# Antibody substitutions at the surface of a response regulatory domain

The target is a response regulatory domain-containing protein: MSQNKERPVVFVVEDGDGTRQLSCLVLESYGFTCRSAGSVEEALTLIDSDPRVDVLFSDIHFPGGLTGVDLALKTAYAPYNLPVLLTSGLAVEYVEEILPDGVAFLEKPYTPEQLLTAIRSVMAKRRVLATPGV

The starting binder is an antibody Fv: VH: QVQLVQSGAEVKKPGASVKVSCKASGYTSTVYFVHWVRQAPGQGLEWMGHIMVLTGKSKYAQNFQDRVTMTRDTSISTAYMELSRLRSDDTAVYYCARSDVKGPDVHIKYWGQGTTVTVSS VL: DIVMSQSPSSLSASVGDRVTITCKSSQSLYYEYQQKNFLAWYQQKPGKSPKLLIYWADKLQSGVPDRFSGSGSGTDFTLTISSLQPEDFATYYCQQNLMKFTFGQGTKLEIK

In silico complex, binder last:
Amino acid sequence: MSQNKERPVVFVVEDGDGTRQLSCLVLESYGFTCRSAGSVEEALTLIDSDPRVDVLFSDIHFPGGLTGVDLALKTAYAPYNLPVLLTSGLAVEYVEEILPDGVAFLEKPYTPEQLLTAIRSVMAKRRVLATPGV
Amino acid sequence: QVQLVQSGAEVKKPGASVKVSCKASGYTSTVYFVHWVRQAPGQGLEWMGHIMVLTGKSKYAQNFQDRVTMTRDTSISTAYMELSRLRSDDTAVYYCARSDVKGPDVHIKYWGQGTTVTVSS
Amino acid sequence: DIVMSQSPSSLSASVGDRVTITCKSSQSLYYEYQQKNFLAWYQQKPGKSPKLLIYWADKLQSGVPDRFSGSGSGTDFTLTISSLQPEDFATYYCQQNLMKFTFGQGTKLEIK
């Protein structure tokens, strides 16, 4: 019945202004609402003040003190329980060592279609976990 | 400022084990690698392996795979390297070193002061 | 594993000289997705820990004098000191970090 309700919200965390804006434009063209931040610290502040987020999409690499992995640790588990997708150009064998359990990864470079597929995959896993208990 | 401080010099007999510690300070994230690199007297640098401090996952150089264990204790910001079944050619200075993931490269930027391990009968 | 070979193993030079040190890898260090060569150069003085000079083959680390430069791609790399200073007498190592970590055997630079 609520098939035309809210568009899913993707929260994009990226320190590059142009890259962040482009990611939001791509996601909005695919039917998402985009929220964004330029740092891990800003993202946490914004999510705490307004928790309307369905997927967190973040770069791993930031010049500040916290990484996208730190952001995932704070948001992927209780109390937030957000689906998290991280992205990096780091070689895949190093990603295996740094990626927390249950956090998804999208290797750079990626196409808009690869981003969409990754976002939908992360959301589908959240929906499975929310299935009523037997 | 990031600092890595290692435990003191050790003297061991062949067949023993040694455990060297590396305490990190000046960093608030646990998302970094600690590498262990040794240097025998008059020789070059030899990478032994690394541990990802957050996850505890490690990779070892092939020739150390069966004798080295790298661990950490995040509550005291300390990494450990244990080398077992020591032999005289394990006499070396053992460095811990750190790389972070602020860029898409894991190059080593910070080094500890080194720990001399002497293996003699 | 990727093998790194440096040349020469030792070198004598005078203050003010231009010095080059070469490094060859057994496999290409060029990572096409990042368009970077995963090669670093380190300086080590006697009794001291190594110090990073150059990463990605040609990027100067912060605080390193601009008389140091790196060049090369794929399997062949060069460290250059354009005008040698007294504090530059040390041992130099190349190192790949594409697959695990491998150091070259070192080049000892001595004053003449």
């Amino acid at each position: 019945m609520s098939q035309n309700k809210e568009r899913p919200v993707v929260f994009v965390v990226e320190d590059g202004d142009g890259t962040r804006q482009l990611s939001c434009l791509v996601l909005e063209s695919y039917g998402f609402t985009c929220r964004s931040a330029g740092s891990v610290e800003e993202a946490l502040t914004l999510i705490d003040s307004d928790p309307r987020v369905d997927v967190l999409f973040s770069d791993i690499h930031f010049p500040g003190g916290l990484t996208g992995v730190d952001l995932a640790l704070k948001t992927a588990y209780a109390p937030y329980n957000l689906p998290v997708l991280l992205t990096s150009g780091l070689a895949v064998e190093y990603v295996e060592e740094i990626l927390p359990d249950g956090v998804a990864f999208l290797e750079k470079p990626y196409t808009p279609e690869q981003l969409l597929t990754a976002i939908r995959s992360v959301m589908a896993k959240r929906r499975v976990l929310a299935t009523p208990g037997v | 400022q990031v600092q890595l401080v290692q435990s003191g010099a050790e003297v061991k007999k062949p067949g023993a084990s040694v455990k060297v510690s590396c305490k990190a300070s000046g960093y608030t994230s646990t998302v970094y690698f600690v590498h262990w690199v040794r240097q025998a007297p008059g020789q070059g640098l030899e990478w032994m392996g690394h541990i990802m401090v957050l996850t505890g996952k490690s990779k070892y150089a092939q020739n150390f795979q069966d004798r080295v264990t790298m661990t950490r204790d995040t509550s005291i910001s300390t990494a450990y390297m244990e080398l077992s079944r020591l032999r005289s050619d394990d006499t070396a200075v053992y460095y811990c070193a750190r790389s972070d993931v602020k860029g898409p490269d894991v190059h080593i930027k910070y080094w500890g002061q080194g720990t001399t391990v002497t293996v003699s009968s | 594993d990727i093998v790194m070979s440096q040349s020469p193993s030792s070198l004598s030079a005078s203050v003010g000289d231009r010095v080059t040190i070469t490094c060859k890898s057994s496999q290409s260090l060029y990572y096409e997705y990042q368009q970077k060569n995963f090669l670093a150069w380190y300086q080590q003085k006697p009794g001291k820990s190594p110090k990073l000079l150059i990463y990605w083959a040609d990027k100067l680390q912060s605080g390193v004098p601009d008389r140091f430069s790196g060049s090369g791609s794929g399997t062949d790399f060069t460290l250059t000191i354009s005008s040698l200073q007294p504090e530059d007498f040390a041992t130099y190592y190349c190192q790949q970090n594409l697959m695990k970590f491998t150091f070259g055997q070192g080049t000892k630079l001595e004053i003449k």

The site centres on target residues G89 to D101, where a loop leads into a helix bearing hydrophobic Y94 and I98 and acidic E93, E96 and E97. It also takes in parts of I60 to L73 and E107 to P109.

Binder residues are marked VH or VL and numbered sequentially along each chain; unmarked residues belong to the target. All structures and binding changes here are computed predictions, not measurements. Each variant is made from and compared with the template, the best design so far.

## 1. VL Q34Y

VL Q34, in CDR-L1, lies against target G89 and hydrogen-bonds to its backbone. With tyrosine here, the variant ranks better and becomes the template.

The ring gives up that bond but covers both G89 and L90, which probably buries more nonpolar surface. Elsewhere, VH L54 gains contact with V69, and VH K57 with L99 and D101.

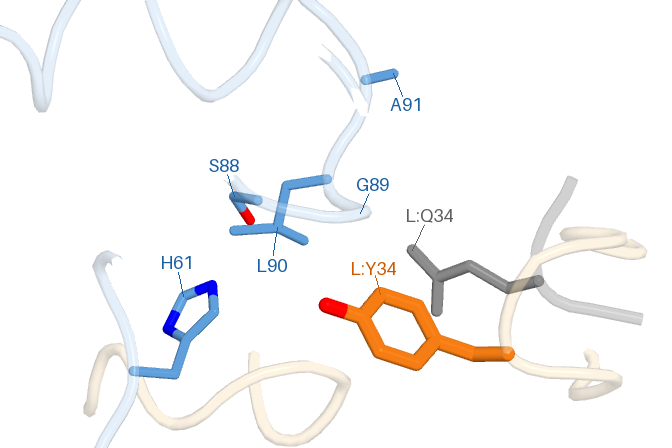
VL Q34Y beside target G89, L90 and A91, with the old side chain gray, the new one orange and target residues blue. In every panel, a dashed line is a polar contact in that particular model; the text follows the consensus of the predictions, so the two can differ.

## 2. VH P104D / VL Y33N

VH P104, in CDR-H3, has no lasting target contact, while VL Y33 rests on G89, K108 and P109. The pair ranks far worse, with no reliable binding pose predicted. Losing either proline's rigidity or tyrosine's packing could be responsible.

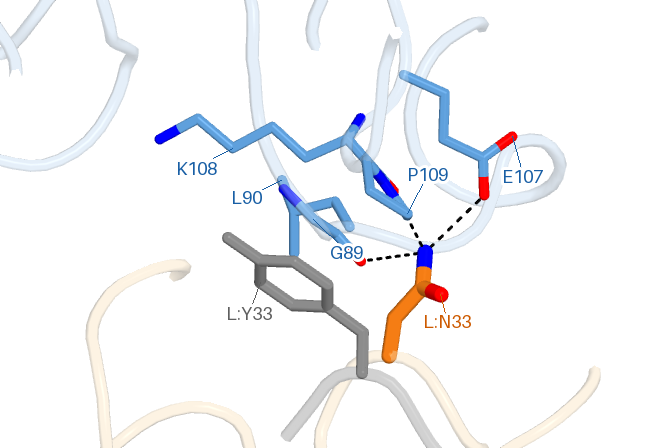
VL Y33N near target G89, K108 and P109.

## 3. VL N97I

In CDR-L3, VL N97 hydrogen-bonds through its backbone to target Y94. Isoleucine ranks far worse. It makes no persistent target contact, and packing disappears between VL Y31 and A91 and between VH L54 and V69. The bulky, branched side chain may disturb how the loops sit.

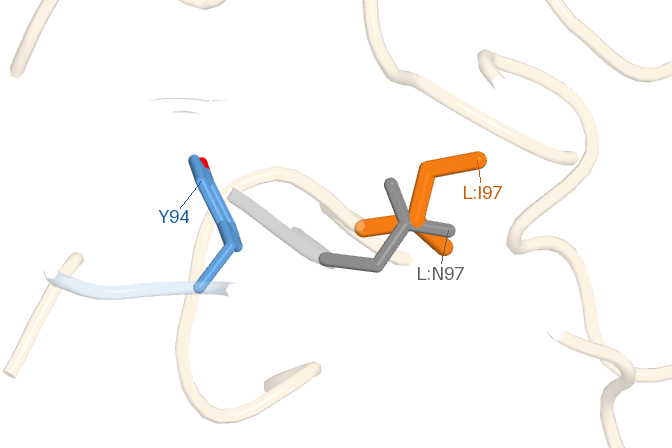
VL N97I beside target Y94.

## 4. VH M52H / VL Y34Q

VH M52, in CDR-H2, presses against E97, and VL Y34 covers G89 and L90. This variant ranks far worse and cannot be placed with confidence. Restoring glutamine undoes the substitution in variant 1, and histidine may fit less readily than flexible methionine, though its share is unknown.

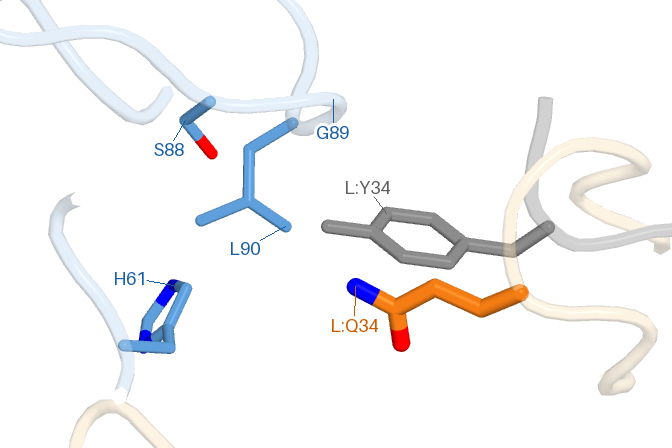
VL Y34Q near target G89 and L90.

## 5. VH F33V

The ring of VH F33, in CDR-H1, sits on the target helix at E97 and I98. Valine ranks far worse, leaving no dependable model of the complex. It is hydrophobic too, but is probably too short to fill the ring's place.

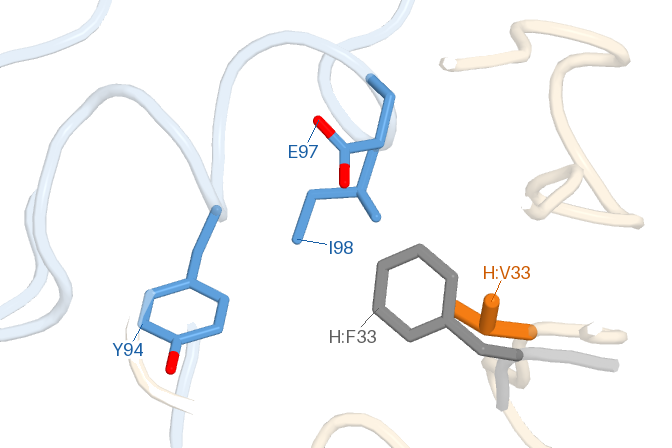
VH F33V facing target Y94, E97 and I98.

## 6. VL N97V

Valine now replaces VL N97, whose backbone bonds to Y94. The variant ranks about the same, and the template is kept.

Valine only grazes Y94, VH H50 loses its hydrogen bond to E97, and VL F38 gains packing against L90. Since the bond to Y94 goes here too, isoleucine's penalty more likely comes from its extra bulk.

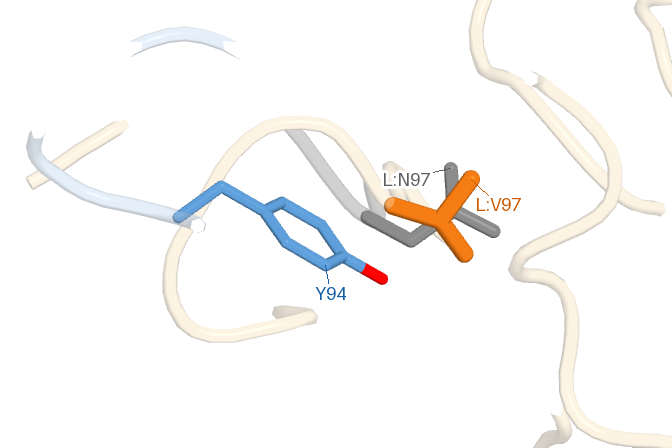
VL N97V beside target Y94.

## 7. VL Y34W/L98F

VL Y34 lies over G89 and L90, while VL L98 just brushes Y94. Enlarging both gives a variant that ranks worse. Tryptophan meets H61 instead, and phenylalanine only skims A91 and Y94. Leaving G89 and L90 is a plausible cost, but neither substitution is tested alone.

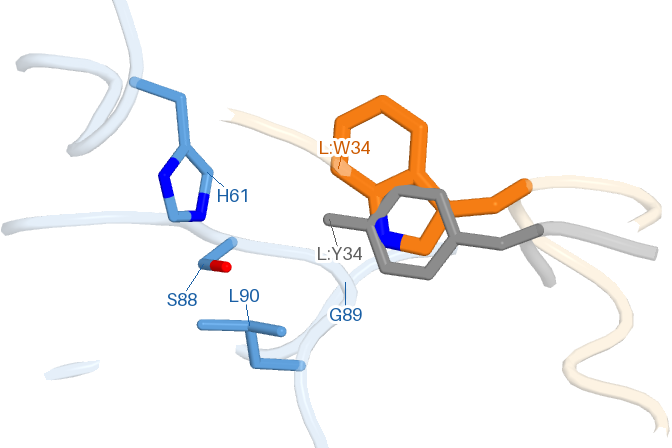
VL Y34W near target H61, G89 and L90.

## 8. VH F33H/S58Y

VH F33 contacts E97 and I98, and VH S58 lies at the fringe of E97. Together, the substitutions rank worse. Histidine hydrogen-bonds to E97 but lacks the former packing, and tyrosine finds no regular partner. As with variant 5, the result suggests that a large nonpolar ring suits VH position 33.

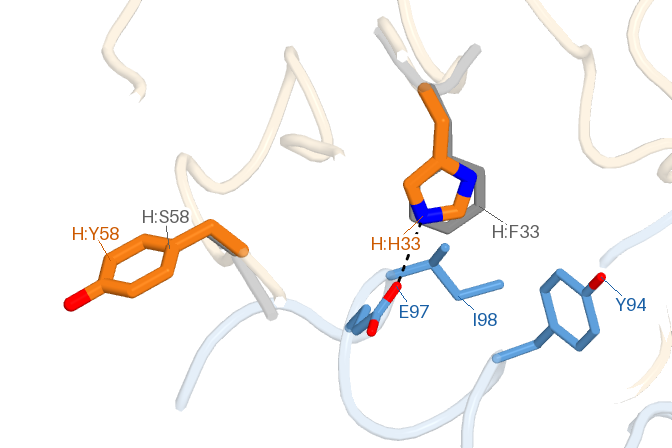
VH F33H/S58Y with target Y94, E97 and I98.

## 9. VH K57Y

VH K57, in CDR-H2, runs along E97, hydrogen-bonds to the L99 backbone and forms a salt bridge with D101. Tyrosine ranks far worse, and no trustworthy pose emerges. This acidic patch probably favors lysine's flexible reach and positive charge over a neutral ring.

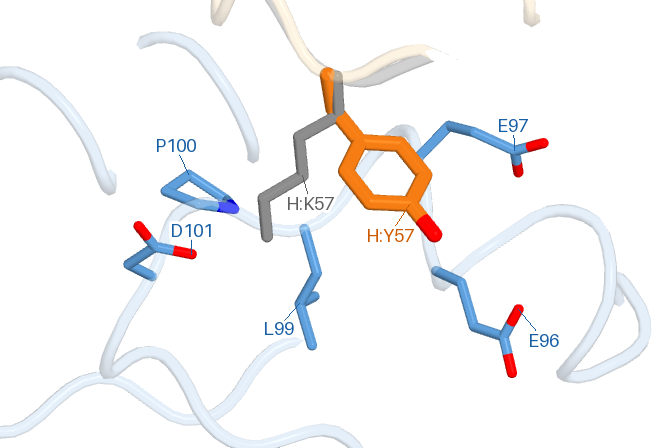
VH K57Y overlaid on the template's pose, near target E97, L99 and D101.

## 10. VL Y31W/Y33V

VL Y31 lies along G89, L90 and A91, bonding to the backbones of G89 and A91. VL Y33 contacts G89, K108 and P109. Replacing both ranks far worse and leaves the pose uncertain. Tryptophan lacks tyrosine's hydroxyl and valine lacks its reach, so either could unsettle CDR-L1.

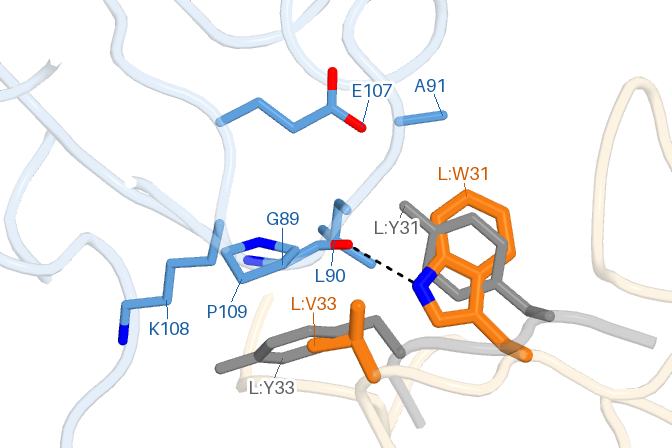
VL Y31W/Y33V with target G89 to A91 and E107 to P109.

## 11. VH K102Q / VL Y34L

VH K102 makes marginal contact with H61, and VL Y34 rests on G89 and L90. The variant ranks far worse, without a convincing modelled complex. It removes a positive charge facing an acidic target as well as an aromatic ring, and either loss may matter.

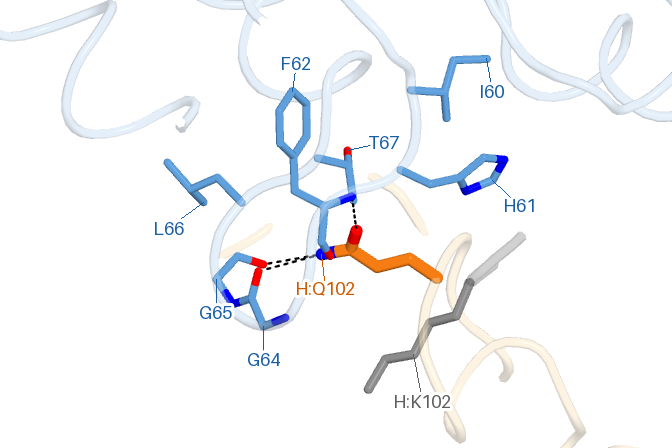
VH K102Q near target H61, G64 and T67.

## 12. VH K57Y / VL F38I

VH K57 engages E97, L99 and D101, whereas VL F38 scarcely reaches Y94. This combination ranks far worse, and its placement is unresolved. Variant 9 shows that VH K57Y is enough for such a fall; VL F38I does not rescue it.

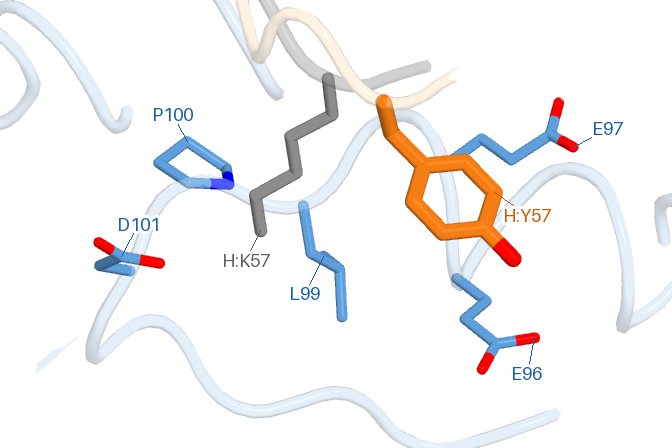
VH K57Y beside target E97, L99 and D101.

## 13. VH M52R / VL F38L

VH M52 leans on E97, and VL F38 lightly touches Y94. Arginine and leucine together rank far worse, yielding no reliable pose. Arginine might seem suited to the nearby glutamates, but it also needs room. Crowding there or loss of the VL ring could explain the result.

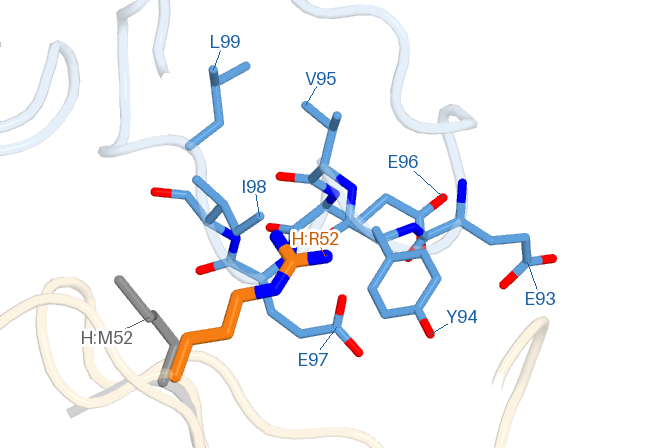
VH M52R overlaid on the template's pose, near target E93, E97 and I98.

## 14. VH V31F / VL Y33N

VH V31, in CDR-H1, touches T67, while VL Y33 lies against G89, K108 and P109. This variant ranks far better, and both substitutions pass into the template.

Phenylalanine spreads across I60, H61, T67, V69 and I98, apparently filling a largely hydrophobic patch. Asparagine hydrogen-bonds to E107. VL Y31 leaves G89 and L90 to bond with E107 and the V92 backbone, and VH V101 gains contact with L90.

The broader packing is an attractive explanation, but neither substitution is isolated. VL Y33N also appears in variant 2, a reminder that a pair's result need not describe each member.

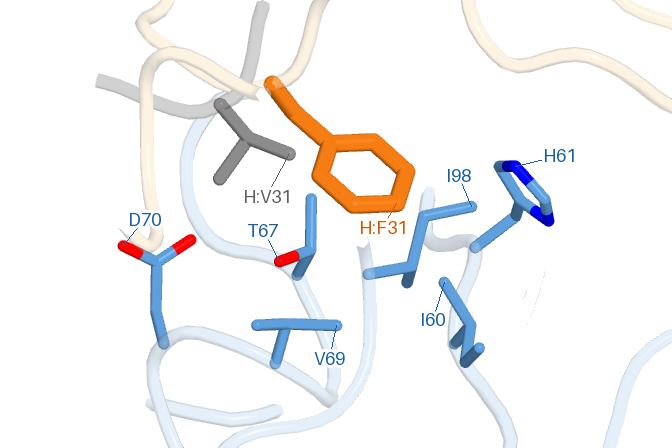
VH V31F among target I60, H61, T67, V69 and I98.

## 15. VH P104D/D105G

In the new template, VH P104 shares a backbone-to-backbone hydrogen bond with A91, and VH D105 lies against Y94. Changing both ranks worse.

Neither new residue keeps hold of the target, and VL Y31 loses its bond to V92, although VH K59 gains a hydrogen bond and salt bridge with E93. Removing proline and adding glycine may leave CDR-H3 too flexible.

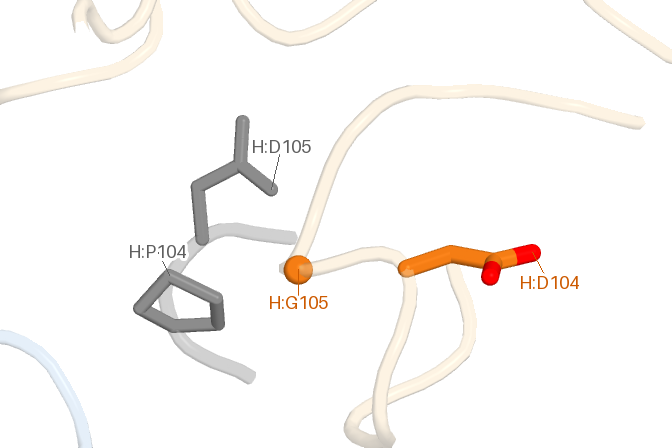
VH P104D/D105G, with the template binder overlaid on the variant's pose and no target residue near enough to draw.

## 16. VH F33N/G103V

VH F33 covers E97 and I98, and VH G103 passes lightly over G89 and L90. The result ranks far worse, with no well-defined pose. Losing the ring is a likely cause, given variants 5 and 8, though valine could also crowd CDR-H3.

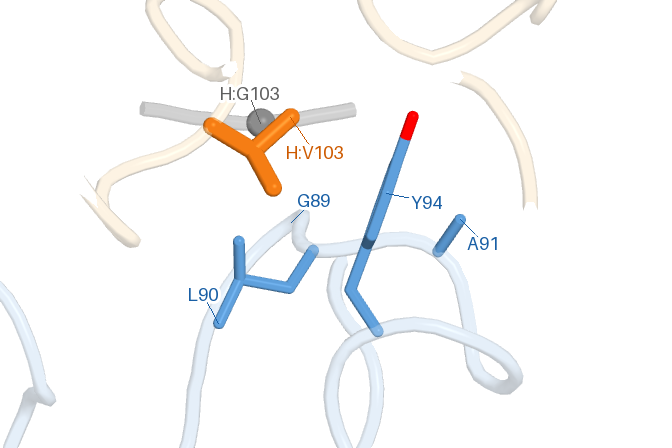
VH G103V near target G89, L90, A91 and Y94.

## 17. VH G103S / VL Y34Q

VH G103 has only glancing contact with G89 and L90. VL Y34 now spans G89 to A91, E107 and K108, hydrogen-bonding to E107 and the backbones of G89 and K108. The pair ranks better and is carried forward.

Serine fits against G89 and bonds to the L90 backbone. Glutamine keeps tyrosine's hydrogen-bond partners with less packing, while VH F31 loses contact with H61. Serine may help anchor CDR-H3, and the preference for tyrosine in variant 1 may have shifted with its neighbors; the effects cannot be separated.

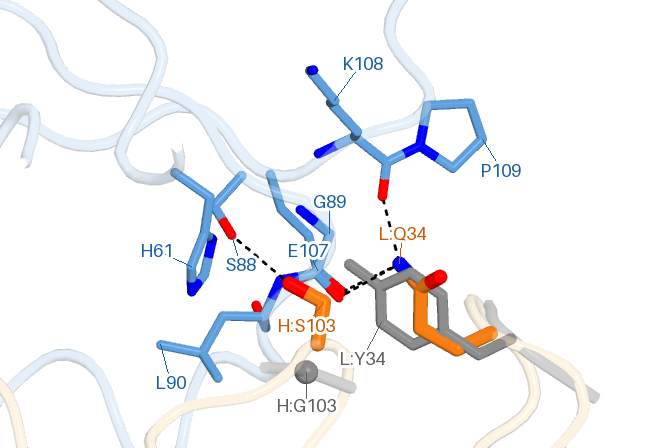
VH G103S / VL Y34Q with target G89, L90, E107 and K108.

## What the target wants from a binder

Variant 17 is the best overall and ranks far better than the start, with a confidently predicted interface. Its net substitutions are VH V31F/G103S and VL Y33N: VH: QVQLVQSGAEVKKPGASVKVSCKASGYTSTFYFVHWVRQAPGQGLEWMGHIMVLTGKSKYAQNFQDRVTMTRDTSISTAYMELSRLRSDDTAVYYCARSDVKSPDVHIKYWGQGTTVTVSS VL: DIVMSQSPSSLSASVGDRVTITCKSSQSLYYENQQKNFLAWYQQKPGKSPKLLIYWADKLQSGVPDRFSGSGSGTDFTLTISSLQPEDFATYYCQQNLMKFTFGQGTKLEIK

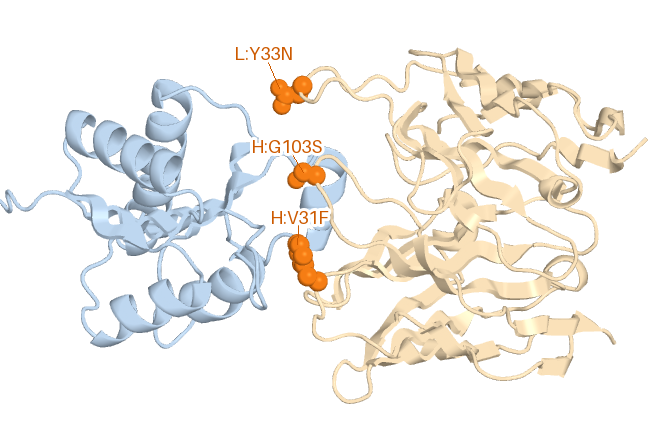
The final complex, with the target pale blue, the binder pale orange and side chains that differ from the start as orange spheres.

The predictions favor hydrophobic packing around target I98, with VH F31 reaching toward I60 and V69, and VH F33 and VH M52 lying on the helix. Target Y94 is held by VH D105, VH V106, VL N97 and VL F101. The neighboring acidic surface suits long, positive side chains: VH K57 for D101, and VH K59 for E93, E96 and E97.

Around G89 to V92 and E107, the favored design supplies hydrogen bonds from VH S103, the VH P104 backbone, VL Y31, VL N33 and VL Q34. Tyrosine also serves at VL position 34, depending on context.

The predictions argue most directly against shrinking VH F33, exchanging VH K57 for a neutral ring and placing isoleucine at VL position 97. Paired substitutions add more tentative warnings against loosening CDR-H3, replacing VH M52 and putting tryptophan at VL positions 31 or 34.